The target is a DUF371 domain-containing protein from Archaea. Its site consists mostly of loops, with a few strand residues, and mixes acidic, basic and aromatic side chains.

Target sequence: MEFVIHAKGHENVRALHKTTLEITKETYLTPRGDCIIGVSADKSMQDFPEEFKEKIRKSKRIIVEIEVEGIKDVVIGRGDERLILSHPTDIVIRKSDFICPRTLMIKANKGAKDINREIVEKLKNGANLTFRIIVE

Starting minibinder, 63 residues: QSDIEKLIKYLKKFAPKKKFDQQVLLTVMDKGNTKYGMDAKNEKDTLKALKKLTKEEIKRILQ

Modelled complex:
Amino acid sequence: MEFVIHAKGHENVRALHKTTLEITKETYLTPRGDCIIGVSADKSMQDFPEEFKEKIRKSKRIIVEIEVEGIKDVVIGRGDERLILSHPTDIVIRKSDFICPRTLMIKANKGAKDINREIVEKLKNGANLTFRIIVE
Amino acid sequence: QSDIEKLIKYLKKFAPKKKFDQQVLLTVMDKGNTKYGMDAKNEKDTLKALKKLTKEEIKRILQ
């Protein structure tokens, strides 16, 4: 089962945060927001079908594919029964086990700093981003 | 007065009708960290860092 979100890069994308990675429906980004890789997302966790939310909560393995101009990067993490999955704008991947309403998945193998720097450079130039969430 | 109570009191200046349960407070800290580089690890750090933000930035965190 998968869910696809389209977002855009931004000139202030830095992707230097060690432990988190974020996309958002918001259009605002300053250089201080160094976990954010995509803005102006067309959907949020609010748009998840309820069946998809249940699969995320119960999953030991969630795959997020990030694709920009034909270049892919892959982030793997897990769900948790405590995930809320209804935040209206923000989607946050975490290497830690921290859960708040913005959290998509925890114990991820990558934060923003770990994303392919070629992808990050394209995002700084405003390239489009595909954020594909895959859960078994 | 606890660090949690001090944080809530400060946030109510910007959103007096909002209820600040644990999940909301964690969201405020996390959103400030991820969007504004606050680097807060607890309620005390969160309050200290929020005082350095503009009113507009705080209102965006609370949205």

At the start, binder helix 2 runs from target F98 and P101, past the target arginines R94 and R102, to the target acids E22, E26 and D90. Binder helix 4 meets target Y28 and R32.

Structures and outcomes here all come from computational prediction, with nothing measured in a lab. Each variant is built on and compared with the best design so far, called the reference.

Problem: What does Y36K, in binder helix 2, do to the starting design?

Solution: Computed binding goes down, so Y36 stays. The tyrosine only grazes target Y28 and R32, and the lysine variant cannot be placed reliably. A positive charge near target R32 may be unwelcome.

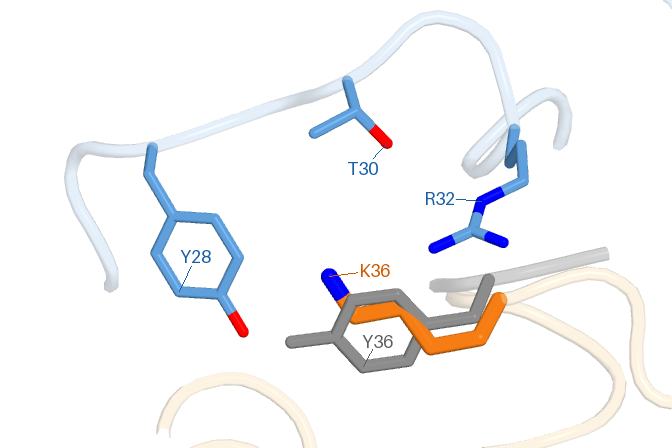
Y36K beside target Y28, T30 and R32, with the old side chain gray, the new one orange and target residues blue. The close-ups each come from a single predicted structure, whose polar contacts are dashed; a bond that most other predictions lack is treated as absent in the text.

Problem: How does L26D, an acid for a leucine in helix 2, fare?

Solution: It is predicted to be harmless, and the reference stands. Leucine rests against target F98, whereas aspartate hardly reaches it, which suggests that this contact contributes little.

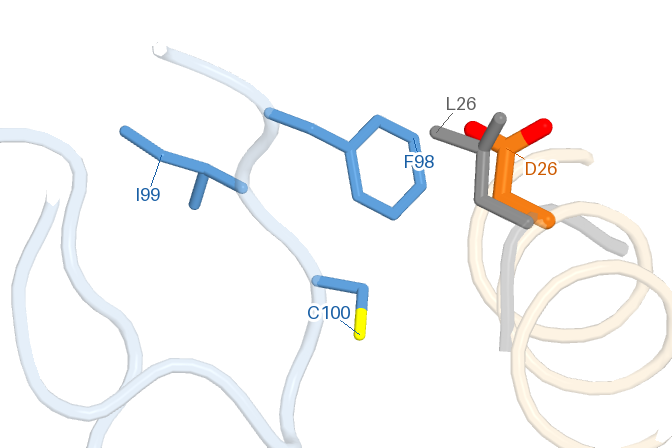
L26D near target F98, I99 and C100.

Problem: R60E reverses a charge in helix 4. What follows?

Solution: The result is a predicted loss, and R60 is retained. Arginine lies against target Y28; with glutamate, the binder's placement becomes uncertain. The shorter, negative side chain is probably a poorer partner for that aromatic ring.

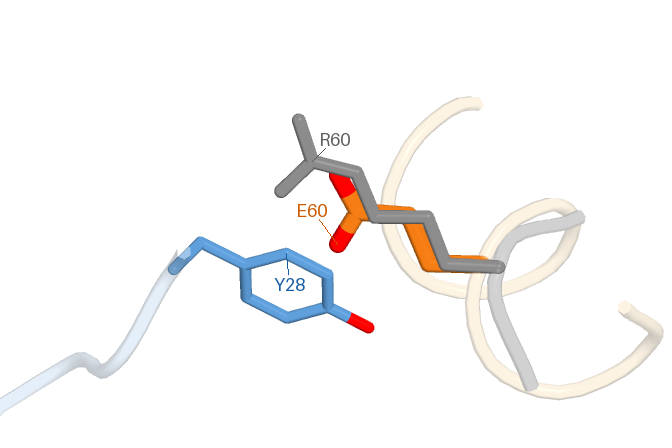
R60E next to target Y28.

Problem: What is the effect of L26M, which keeps the position hydrophobic?

Solution: Computed binding holds level, and the reference keeps L26. Methionine meets target F98 as leucine does, consistent with a tolerant position.

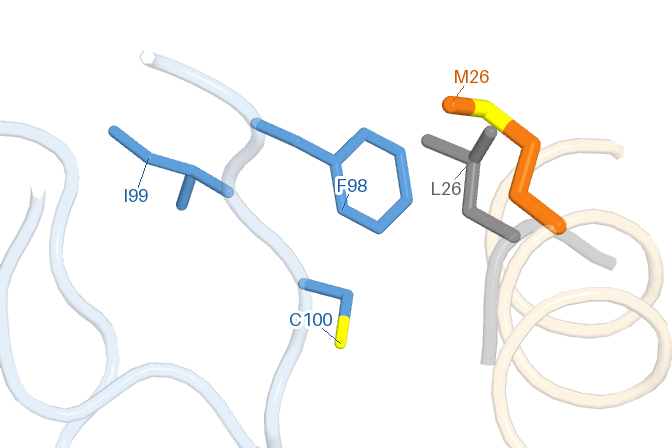
L26M with target F98, I99 and C100.

Problem: How does K31H, in helix 2, compare with the reference?

Solution: The prediction is about even, so K31 remains. Histidine still leans on target R102 but gives up the salt bridge to target E26. Elsewhere, binder Q23 gains a hydrogen bond to the backbone of target I99, while binder T27 loses its contact with target R102. These changes may offset one another.

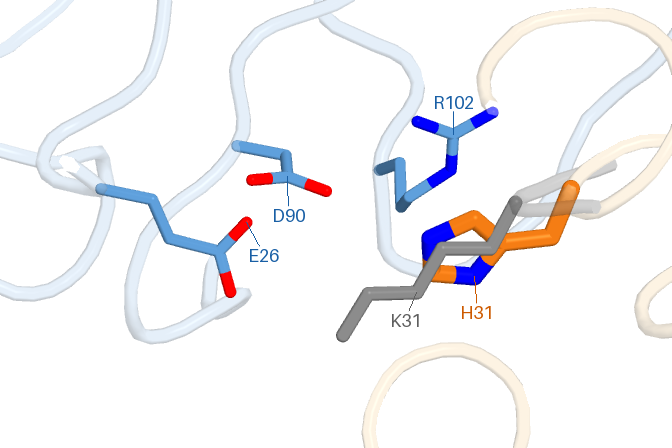
K31H among target E26, D90 and R102.

Problem: T34S removes a methyl group from helix 2. What happens?

Solution: Computed binding goes up sharply, and this variant becomes the reference. Threonine touches target C35 and hydrogen-bonds to target R102. Serine leaves C35, keeps that bond and adds one to target E22. Nearby, binder K35 trades a backbone hydrogen bond with target G33 for contact with target I36, and binder Y36 settles against target R32. A hydroxyl linking E22 and R102 plausibly underlies the gain.

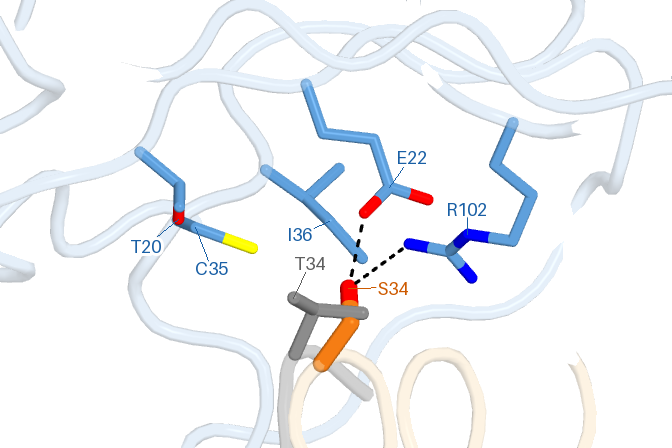
T34S surrounded by target T20, E22, C35, I36 and R102.

Problem: What comes of D30L, in helix 2?

Solution: It brings a large predicted loss and is dropped. Aspartate forms salt bridges with target R94 and R102 and touches target F98 and C100. No dependable complex emerges with leucine, which likely leaves those arginines without a polar partner.

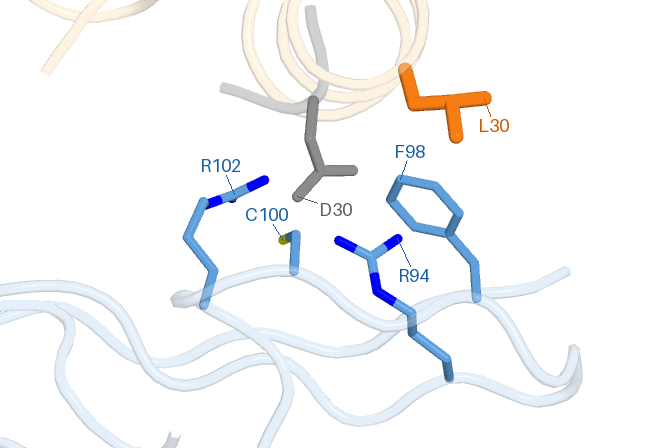
D30L facing target R94, F98, C100 and R102.

Problem: Where does D30S+R60H, which alters both contacting helices, stand?

Solution: It comes out ahead in the prediction, and both mutations join T34S in the reference. Binder S30 replaces the salt bridges to target R94 and R102 with hydrogen bonds and no longer rests on target F98 and C100. Binder H60 keeps the contact with target Y28 and also touches and hydrogen-bonds to target E26. Binder K35 loses contact with target I36. Neither mutation is tested alone, so the credit cannot be assigned.

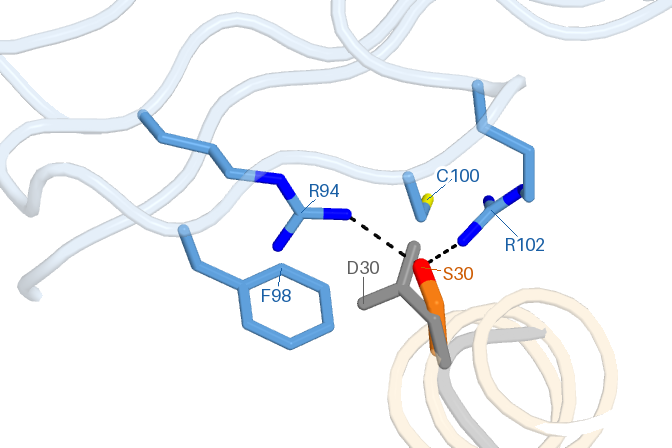
D30S with target R94, F98, C100 and R102.

Problem: G37V+E57K changes a binder loop and helix 4. What is the result?

Solution: Computed binding drops steeply, and neither mutation is kept. In the reference, binder G37 brushes target R32 and binder E57 forms a salt bridge with it; the variant has no trustworthy placement. Lysine may repel the arginine, and valine may strain the loop, but their effects are not separated here.

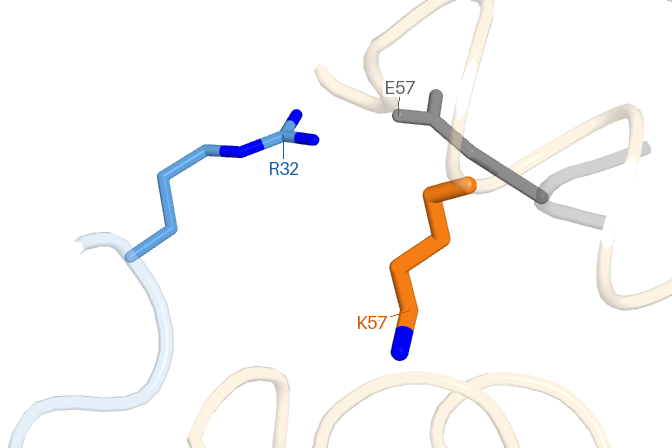
E57K near target R32, with the variant laid onto the earlier design's pose.

Problem: How does the binder respond to S34Q+H60Y?

Solution: The pair is predicted to be very harmful and is discarded. Binder S34 hydrogen-bonds to target E22 and R102, and binder H60 to target E26. The variant's own contacts are too uncertain to read, though either larger side chain could disrupt these closely fitted bonds.

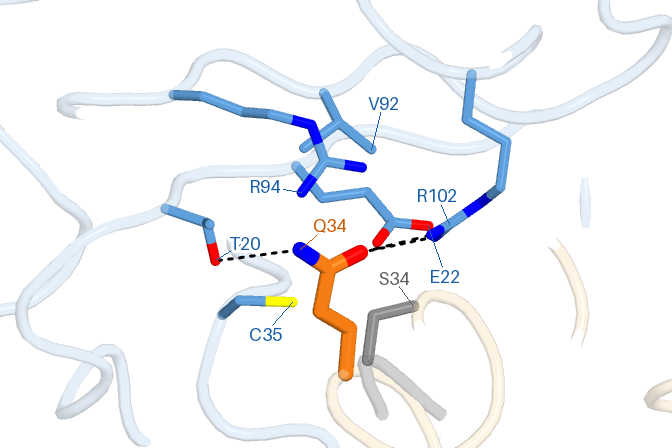
S34Q amid target T20, E22, C35, V92, R94 and R102.

Problem: S34T restores the original threonine. What does that do now?

Solution: Computed binding is essentially unchanged, and S34 stays. Threonine regains contact with target C35 and now hydrogen-bonds to target E22 as well as R102. With binder S30 and H60 present, either residue apparently reaches E22, suggesting that the hydroxyl's partners matter more than the methyl group.

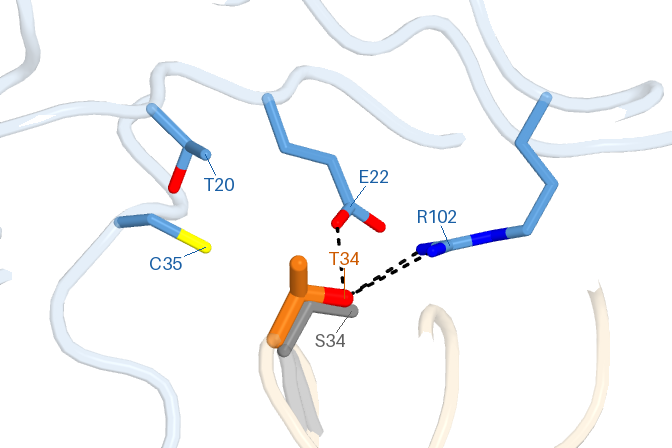
S34T beside target T20, E22, C35 and R102.

Problem: What does K31R, one basic residue for another, change?

Solution: It gives a predicted gain and is carried forward. Arginine preserves lysine's salt bridge to target E26 and its contact with target R102, and adds a salt bridge to target D90. Its broad guanidinium group seems suited to spanning these acids.

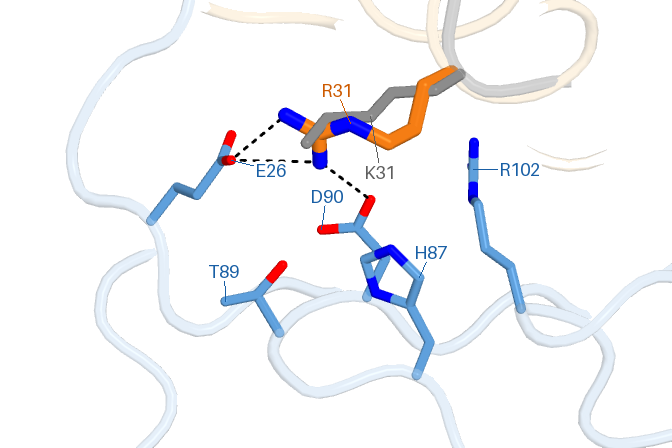
K31R near target E26, H87, T89, D90 and R102.

Problem: How does R31D+E57D fare?

Solution: This variant falls far behind in the prediction, leaving the reference intact. Binder R31 pairs with target E26 and D90, and binder E57 with target R32, but no reliable arrangement is found with the aspartates. Binder D31 probably repels the acids, and D57 may be too short for its partner; either could contribute.

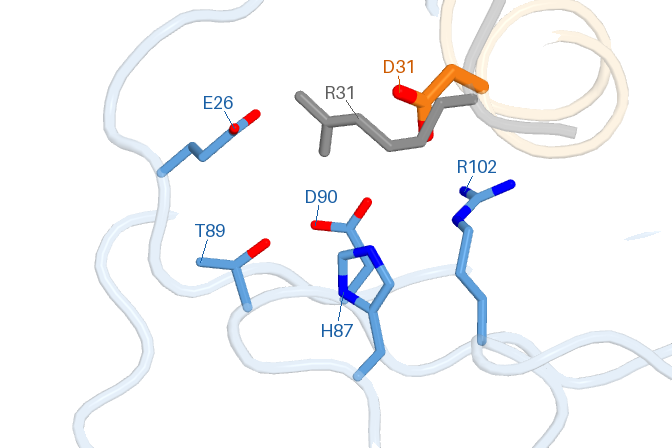
R31D with target E26, H87, T89, D90 and R102.

Problem: What happens with E57R alone?

Solution: A large predicted loss follows, so E57 is retained. The glutamate that pairs with target R32 becomes a like charge, and the binder can no longer be positioned with confidence. This single mutation supports the inference that the salt bridge matters.

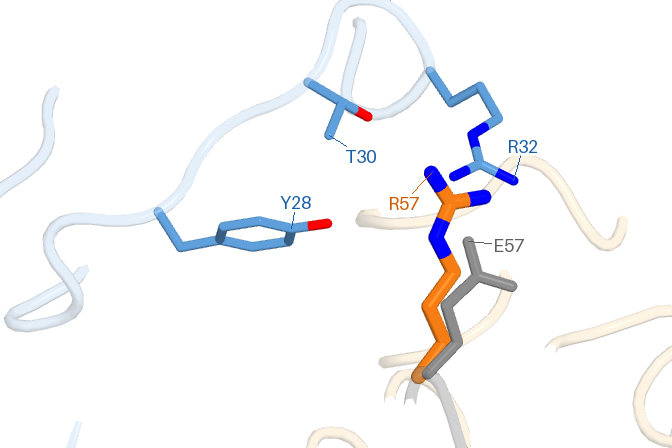
E57R near target Y28, T30 and R32, with the variant laid onto the earlier design's pose.

Problem: What is the combined effect of L26D+S34T?

Solution: Together they are predicted to be harmless, and the reference does not change. Binder D26 lies against target F98, as leucine does. Binder T34 keeps serine's hydrogen bonds to target E22 and R102 and adds contact with target C35. This agrees with each mutation's separate result.

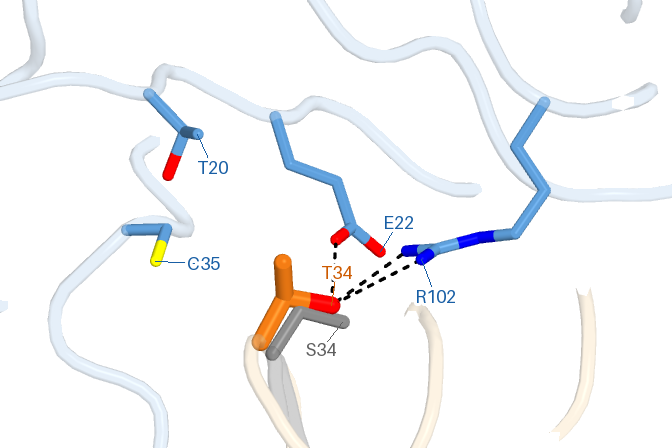
S34T among target T20, E22, C35 and R102.

Problem: T27H puts a ring into helix 2. How does it turn out?

Solution: Computed binding goes down a long way, and T27 stays. Threonine rests on target R102. Histidine does too, while also touching target P101 and hydrogen-bonding to target H87. Binder S30 gains contact with target C100, and binder Q23 loses its contact with target P101. These contacts do not explain so large a loss.

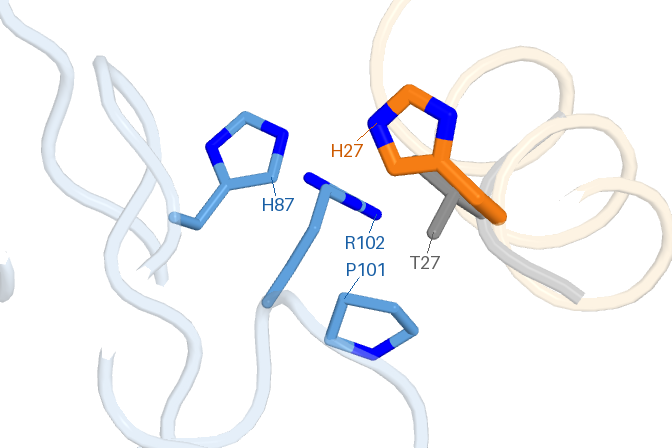
T27H beside target H87, P101 and R102.

The best design overall is D30S+K31R+T34S+R60H, which comes out far ahead of the start in the prediction and has a confidently modelled interface.

Final sequence: QSDIEKLIKYLKKFAPKKKFDQQVLLTVMSRGNSKYGMDAKNEKDTLKALKKLTKEEIKHILQ

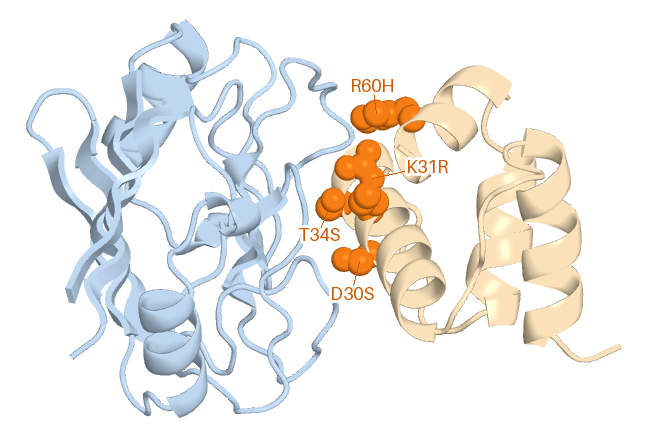
The final complex, with the target pale blue, the binder pale orange and side chains that differ from the start as orange spheres.

Against this target, the predictions favor a polar network along binder helix 2. Binder position 30 suits a small polar residue facing target R94 and R102, and position 31 an arginine reaching target E26 and D90. Binder position 34 suits a small hydroxyl side chain that bonds to target E22 and R102: serine, or threonine once S30 and H60 are present. On helix 4, the favored residues are glutamate at 57, opposite target R32, and histidine at 60, against target E26 and Y28, although histidine is supported only together with S30.

Binder position 36 does better with tyrosine than lysine, while position 26 accepts leucine, methionine or aspartate. Binder Q23, M29 and K35 also contact the target, but their preferences are untested. The predictions argue against leucine at binder position 30, histidine at 27, a positive charge at 57 and glutamate at 60. Paired mutations also cast doubt on aspartate at 31 or 57, glutamine at 34, valine at 37 and tyrosine at 60.